# Reshaping a nanobody against a Bacteroides tetratricopeptide repeat protein

The nanobody in this study covers a patch of helices and neighbouring loops near the C-terminal end of its target, a tetratricopeptide repeat protein from Bacteroides stercoris (the sequence may be a single domain). The surface mixes aliphatic and aromatic side chains with polar and charged ones. All structures and outcomes here are computed predictions, untested by experiment.

Target sequence: MKWFILSFIGVLLWSCQGKTSSGTDGDEQVSVPDTVLAYKYKESGKKKSANGNQHGAIDDYTKAICFNPNYDTAYHNRGVVKAAIGDYNGAISDYNKAIEIIRKYVFRRTWI

Starting nanobody: QVQLVESGGGLVRPGGSLRLSCAASGSISGFNVLGWYRQAPGKQRELVARISSFGITDYADSVKGRFTISRDNAKNAVYLQMNSLKPEDTAVYYCNALTYGGPEEEYWGQGTQVTVSS

Predicted structure:
């Protein structure tokens, strides 16, 4: 059923569990990042943080990262919000990932 | 549409200093990377320095320790402090801004001339 596939994809995208993989023993999907959805969720997270919804912001930044695992600013922004709510270990982890991505992938790939 | 305008170029003796400024017509807080590139006559445009939205910098080897990039989101400006200038630093210097995450967009300024000569 075509709607079943879309519903199943929607569930995977919403939860980001197994990405677009289906079933209990599915193959690992090699996915192309969805930079449009990633940008949408990063911007939504920024709005929520500005309005004081810190947990909602973290959730949206997490979705942005799920759709684009190399989204350095989404990691950094999630780290800022984690620090604001006292999750300092989570913040440091996110900052380190953002630095890794910008130095290894963004600066190497696009602008050198 | 954002416009980038460079200033602060000029003629300076070897060993001197200049500070380049790049003013944006809109907010720079939305740009993922801001940078300075240069082009000498007969050469390709090359990276000089760039800075991410969260302060991570990258420098060309030829300018490390002499040049410092910085950004001021409140003033919508990016700066290049150039110390210990050499004749080989003579070029047109261009401000650059990059967005990504949605459509990738790149903006360039008009350039400012830097001449290092006796």
């Amino acid at each position: 059923m075509k709607w079943f596939i879309l519903s199943f994809i929607g569930v995977l995208l919403w939860s980001c569990q197994g990405k677009t993989s289906s079933g209990t023993d599915g193959d690992e999907q090699v996915s192309v990042p969805d930079t449009v959805l990633a940008y949408k969720y990063k911007e939504s997270g920024k709005k929520k943080s500005a309005n004081g919804n810190q947990h909602g912001a973290i959730d949206d930044y997490t979705k942005a990262i799920c759709f684009n695992p190399n989204y350095d600013t989404a990691y950094h922004n999630r780290g800022v919000v984690k620090a604001a709510i006292g999750d300092y270990n989570g913040a440091i982890s996110d900052y380190n990932k953002a630095i890794e991505i910008i130095r290894k992938y963004v600066f190497r790939r696009t602008w050198i | 549409q954002v416009q980038l305008v460079e200033s602060g170029g000029g003629l300076v003796r070897p060993g001197g200093s200049l500070r380049l400024s790049c003013a944006a017509s809109g907010s720079i807080s939305g740009f993922n990377v801001l940078g300075w590139y240069r082009q000498a006559p007969g050469k390709q445009r090359e990276l000089v320095a760039r800075i991410s939205s969260f302060g991570i910098t990258d420098y060309a080897d030829s300018v490390k320790g002499r040049f410092t990039i910085s950004r001021d989101n409140a003033k919508n400006a990016v700066y290049l402090q150039m110390n210990s200038l050499k004749p080989e630093d003579t070029a047109v210097y261009y401000c650059n801004a990059l967005t990504y995450g949605g459509p990738e967009e790149e903006y360039w300024g008009q350039g400012t001339q830097v001449t290092v000569s006796s």

Residues are numbered sequentially along each chain, without an antibody numbering scheme. At the start, the binder's V33 in CDR1 and R50 and D58 in CDR2 gather around target F107. Also in CDR2, S52, F54 and I56 cover target I102 and its surroundings, while L98 and Y100 in CDR3 meet target W111. Each mutant is compared with the parent, meaning the best design so far.

## 1. S52A + L98V

This mutant is predicted to bind more weakly than the parent. Binder S52 rests against target I102, whereas alanine finds no steady partner. In CDR3, valine gives up the leucine's packing against target W111 and only grazes R109.

The pose shifts, and binder Y100 also loses target W111. Both swaps shorten a contacting side chain, which may loosen the fit, but their effects cannot be separated. Neither is kept.

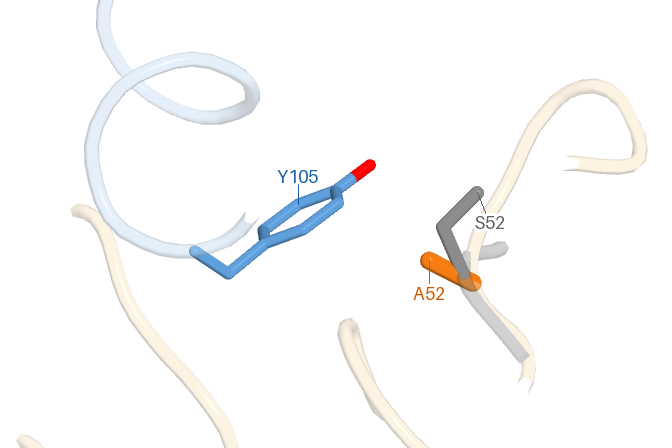
S52A near target Y105, with the old binder laid onto the new pose, the old side chain in gray, the new one in orange and the target in blue. Only one of the repeated predictions is pictured each time, with dashes for its possible hydrogen bonds; some don't hold up in repeat predictions, and the text doesn't count them.

## 2. F54L

Computed binding goes down sharply. In the parent, this CDR2 phenylalanine spans target D72, T73, H76, A98 and I102, bridging two helical stretches. With leucine, the complex has no reliable modelled arrangement, so new contacts cannot be read.

Leucine is still hydrophobic, which suggests that the site needs the breadth of a flat ring as well. F54 stays.

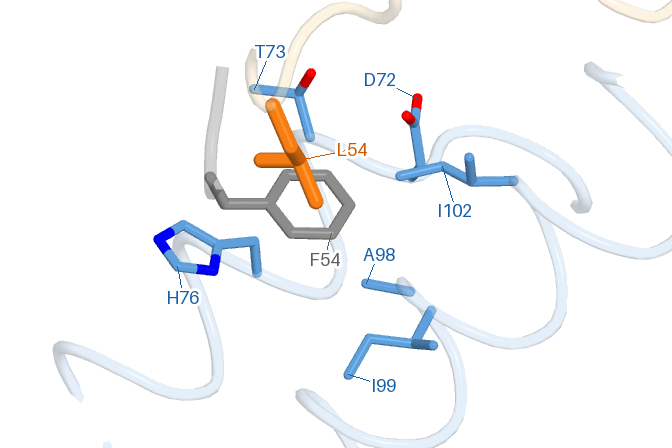
F54L with target D72, T73, H76, A98, I99 and I102.

## 3. D58F + G102L

The pair is expected to reduce affinity greatly. In CDR2, the new phenylalanine lies against target F107, as the aspartate does. In CDR3, glycine only skims target T35 and Y39, while leucine packs against P33 and P69.

The added bulk comes with a shifted pose. Binder V33 and R50 lose target F107, and the arginine hydrogen-bonds to the backbone of target V106 and R108 instead. The new packing apparently fails to make up for that disturbance, and the parent stands.

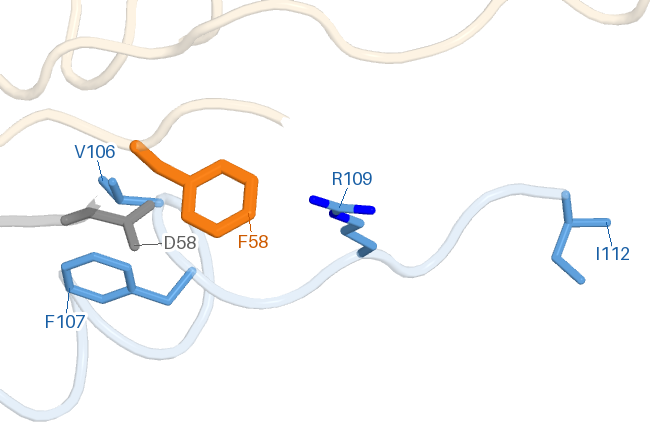
D58F with target V106, F107, R109 and I112.

## 4. G101M

Predicted binding is weaker with this swap. The CDR3 glycine sits at the fringe of target T35, Y39 and Y71. Methionine packs against Y71 and hydrogen-bonds through its backbone to T35, and binder S53 gains a hydrogen bond to target T73.

These gains do not explain the decline, a reminder that extra contacts need not mean a better design. The swap is dropped.

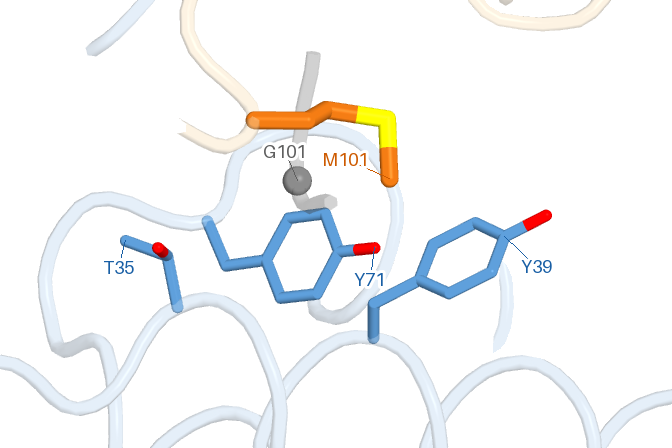
G101M with target T35, Y39 and Y71.

## 5. V33I

This mutant is predicted to bind more tightly. Valine in CDR1 touches target F107, and isoleucine keeps that contact while also reaching V106. Elsewhere, binder I56 picks up target F107, and binder N32 forms a hydrogen bond to target T73.

Isoleucine adds a single carbon and retains valine's branching near the backbone, so it probably fills a little hydrophobic space without upsetting its neighbours. V33I is carried forward in the new parent.

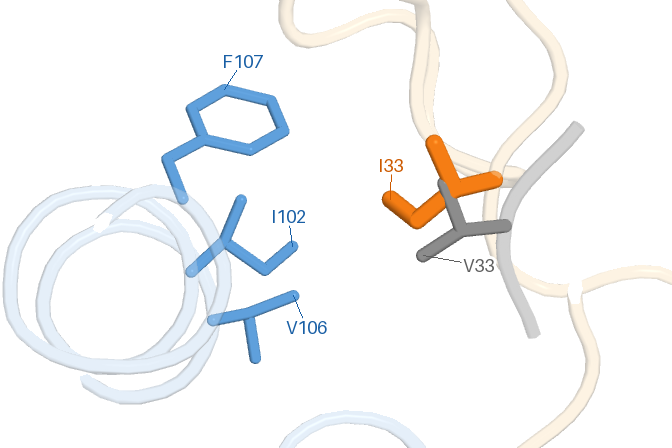
V33I with target I102, V106 and F107.

## 6. L98G

A large loss of affinity is expected. The parent's CDR3 leucine leans on target W111, and the glycine mutant cannot be placed on the target with confidence.

Glycine removes the hydrophobic surface that meets the tryptophan and may also make the loop more flexible. Together with the earlier mutant containing L98V, this suggests that leucine's reach matters. L98 is retained.

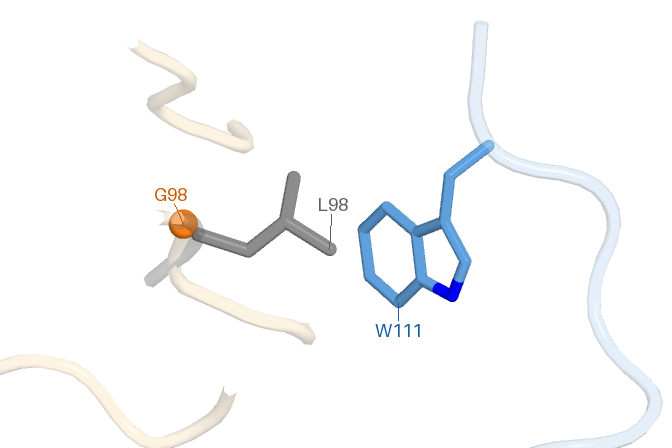
L98G with target W111, the mutant laid onto the parent's pose.

## 7. T57E + D58T

Computed binding falls steeply. Binder T57 in CDR2 brushes target R103 and F107, but glutamate makes no lasting contact, despite the arginine's opposite charge. Next door, threonine at 58 meets target V106 in place of F107.

The binder shifts, with I33 and R50 both losing target F107. New contacts, including binder L47 against target T110, seem a poor exchange. Neither swap can be blamed alone, and both are discarded.

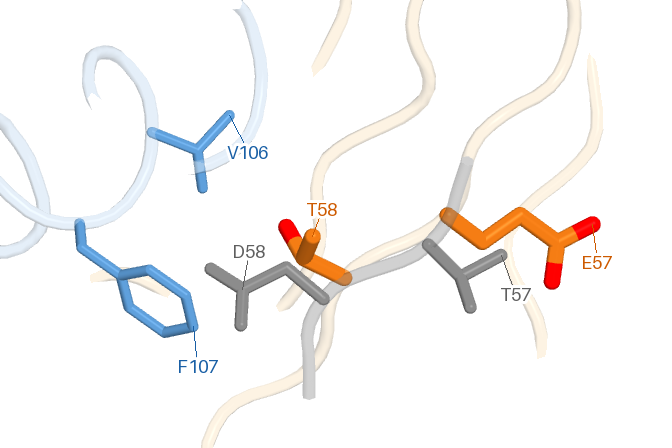
T57E + D58T with target V106 and F107.

## 8. R50I + T57W

The mutant is predicted to bind much more weakly. Binder R50 both lies against target F107 and hydrogen-bonds to its backbone. An isoleucine side chain cannot donate that bond, and it settles on target V106. Tryptophan at 57 replaces threonine's glancing contacts with no steady ones.

In the shifted pose, binder E104 gains a salt bridge to target R108, but binder I33 loses target F107. The missing arginine is a plausible cause, though this pair does not isolate it. The parent is unchanged.

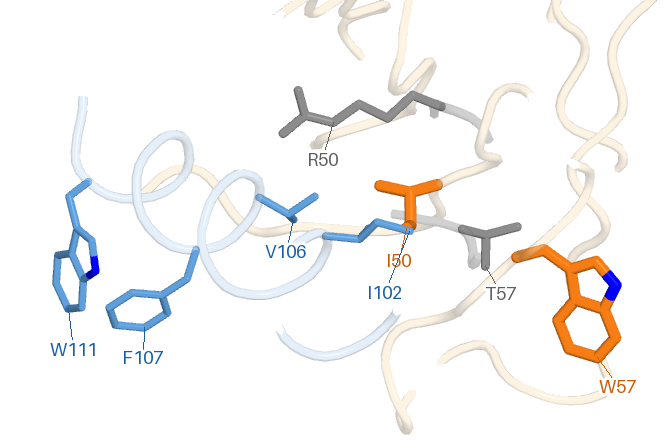
R50I + T57W with target I102, V106, F107 and W111.

## 9. R50M

On its own, this swap is expected to reduce affinity greatly. Methionine packs against target I102 and V106, giving up the arginine's hold on F107. The pose moves, binder I33 loses that ring too, and binder I56 leaves target I102 and R103.

Methionine is long and flexible but lacks arginine's charged, hydrogen-bonding tip. The bond to the target backbone may therefore help fix the binder's position. R50 stays.

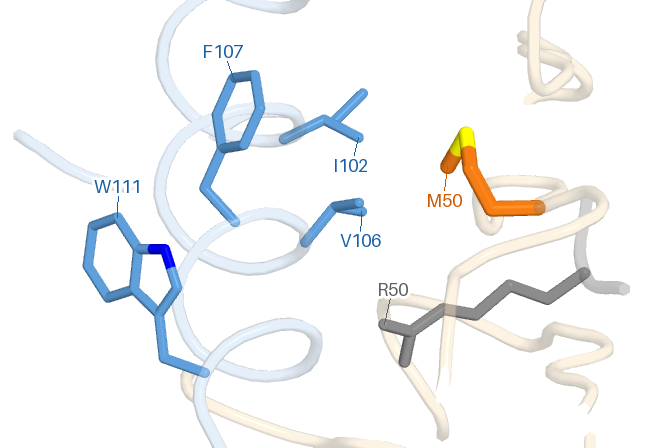
R50M with target I102, V106, F107 and W111.

## 10. N32H + Y100L

Predicted binding drops far below the parent's. Y100 in CDR3 hydrogen-bonds to target D72 and packs against D72, V106 and W111. Leucine makes only passing contact with target Y71, V106 and R109.

In CDR1, histidine bonds to target D72, where asparagine bonds to T73. D72 thus still has a partner, which hints that the lost aromatic packing matters, although the histidine could carry its own cost. Both swaps are left behind.

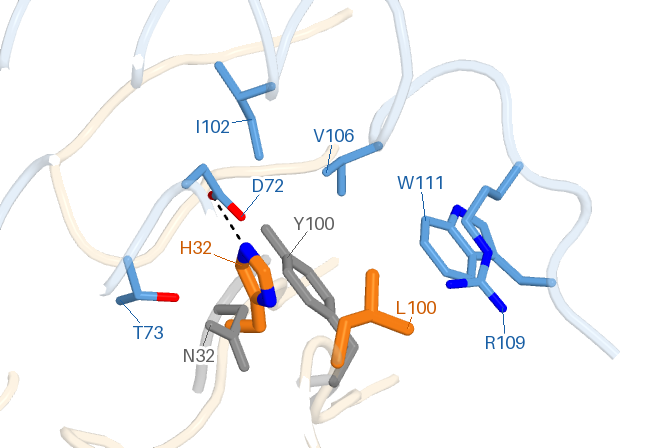
N32H + Y100L with target D72, T73, I102, V106, R109 and W111.

## 11. R50D + D58G

Computed binding goes down by a wide margin. Both original CDR2 side chains press against target F107. Aspartate at 50 instead forms a salt bridge with target R103, which glycine at 58 scarcely reaches, and the nanobody adopts a different pose.

Reversing one charge and removing the other side chain probably dismantles the site that receives F107. The parent is kept.

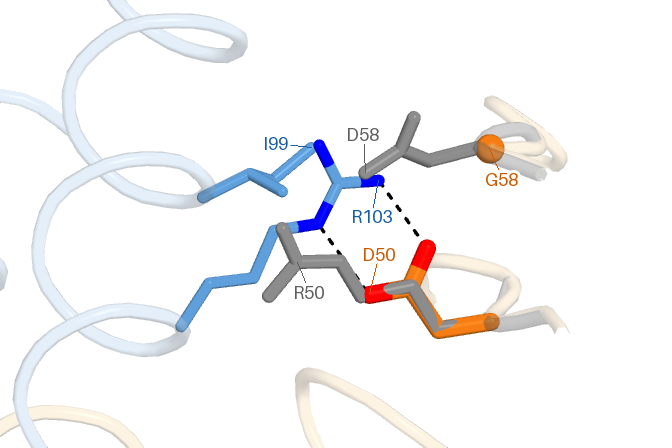
R50D + D58G with target I99 and R103, the old binder laid onto the new pose.

## 12. S53N + G101D

Together these swaps are expected to enhance affinity. Position 53 in CDR2 has no steady target contact before or after. In CDR3, aspartate turns glycine's marginal contacts into packing against target Y39, Y71 and T73, hydrogen bonds to Y71 and T73, and a salt bridge with K42. Some contacts lapse, including binder N32 with target T73 and binder F54 with target D72.

A short carboxylate suits a lysine and nearby hydroxyl groups in a way that methionine cannot. That makes G101D the likelier contributor, though it is not tested alone. Both swaps enter the parent.

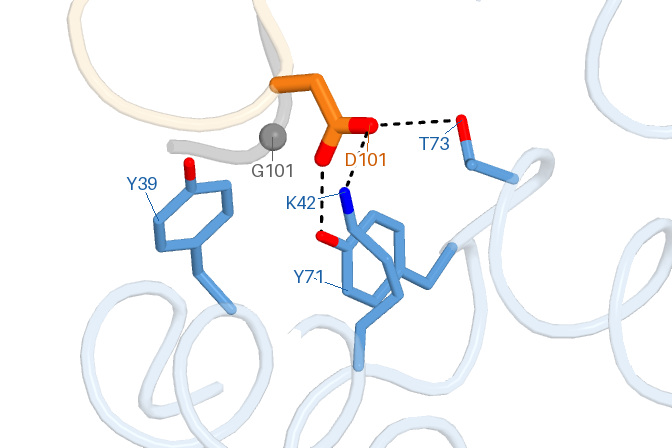
G101D with target Y39, K42, Y71 and T73.

## 13. D58Y + Y100L

This mutant is predicted to bind more weakly. Tyrosine at 58 keeps the aspartate's contact with target F107. Leucine at 100 moves to target Y105, abandoning D72, V106 and W111.

The pose shifts, and binder I33 and R50 come away from target F107. Y100L has now fared poorly with two different companions, which points toward a need for the tyrosine without proving it. Neither swap is adopted.

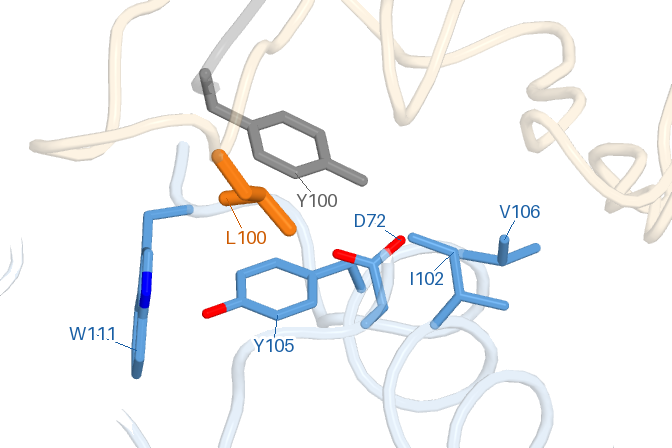
Y100L with target D72, I102, Y105, V106 and W111.

## 14. I56S + T57S

Much weaker binding is predicted. Binder I56 spreads across target I99, I102, R103 and F107, while serine hardly reaches I99. In the current parent, the backbone of binder T57 hydrogen-bonds to target R103, but serine at 57 has no stable contact.

Serine has the same backbone groups, so that loss probably reflects the accompanying shift in pose, which also separates binder I33 from target V106 and F107. Small polar residues seem ill suited to this largely hydrophobic helix face, and the parent stands.

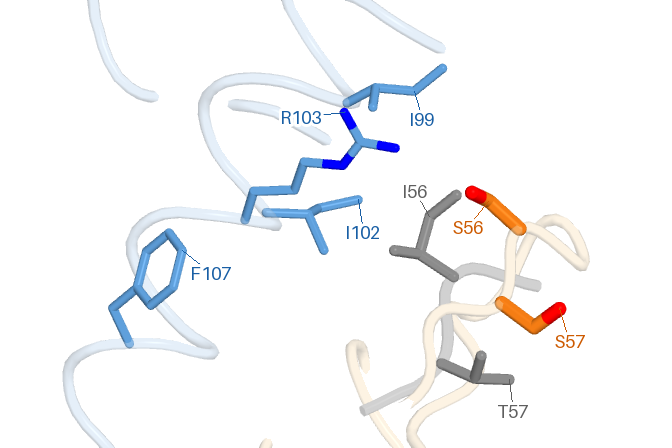
I56S + T57S with target I99, I102, R103 and F107.

## 15. L34M + S52Q

Computed binding goes up. Neither leucine nor methionine at 34 in CDR1 has a steady target contact. In CDR2, glutamine keeps serine's contact with target I102 and extends to F107, while binder I33 loses target V106.

The longer side chain may fill space between I102 and F107, consistent with alanine losing contact at this position. An indirect effect of L34M remains possible. Both swaps are carried forward.

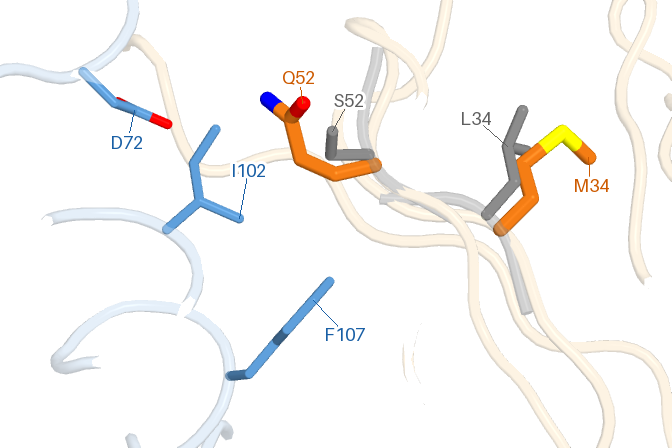
L34M + S52Q with target D72, I102 and F107.

## 16. D58N + Y100K

These swaps are expected to reduce affinity severely. In the parent, binder D58 meets target F107, and binder Y100 links target D72, V106 and W111. The mutant yields no trustworthy pose for comparison.

Lysine might look like a natural partner for D72, but it lacks the ring that covers the hydrophobic residues. That is one possible explanation, and the lost charge at 58 is another. The parent is retained.

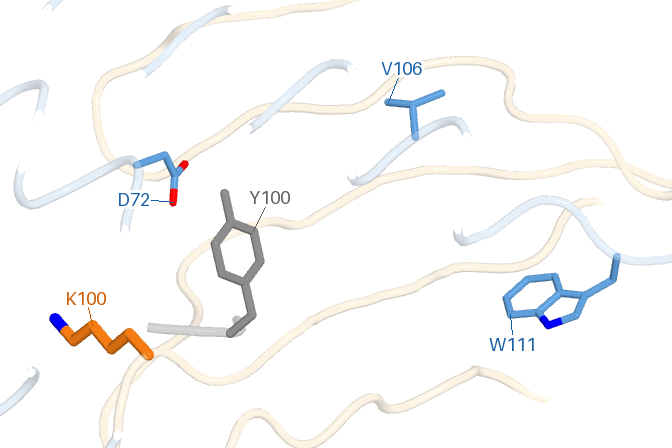
Y100K with target D72, V106 and W111.

## The resulting design

The best design is mutant 15, carrying V33I + L34M + S52Q + S53N + G101D. It is predicted to bind far more tightly than the starting nanobody, and its interface is modelled with confidence.

Final sequence: QVQLVESGGGLVRPGGSLRLSCAASGSISGFNIMGWYRQAPGKQRELVARIQNFGITDYADSVKGRFTISRDNAKNAVYLQMNSLKPEDTAVYYCNALTYDGPEEEYWGQGTQVTVSS

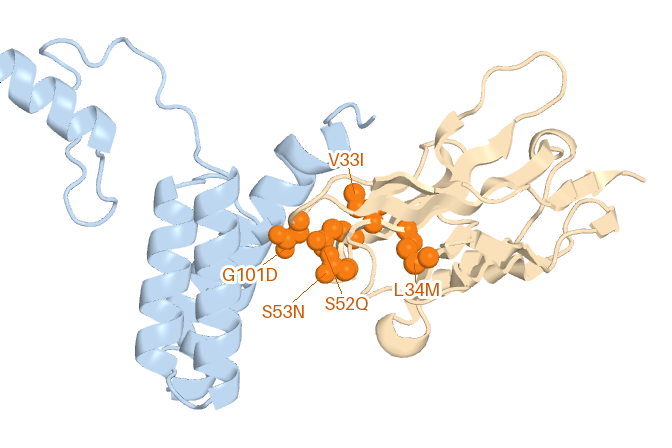
The whole final complex, with the target in pale blue, the binder in pale orange and the side chains that differ from the start as orange spheres.

## What this target wants from a binder

The predictions favor a binder that surrounds target F107, here with I33, R50, Q52, I56 and D58. Arginine at 50 supplies packing and a hydrogen bond to the target backbone, isoleucine outperforms valine at 33, and a branched hydrophobic residue at 56 covers the helix. Support for Q52, I56, T57 and D58 comes only from paired swaps.

Around that centre, they favor an aromatic ring at binder 54 against target T73 and H76, leucine at 98 against target W111, and probably tyrosine at 100 to combine packing with a hydrogen bond to target D72. At binder 101, a short acidic side chain appears to suit the polar site formed by target Y39, K42, Y71 and T73.

The predictions disfavor trimming the binder's hydrophobic anchors, replacing its R50 or placing methionine at 101. They also argue against new contacts gained at the expense of target F107: every mutant that shifts binder residues 33 and 50 off that ring has lower computed binding.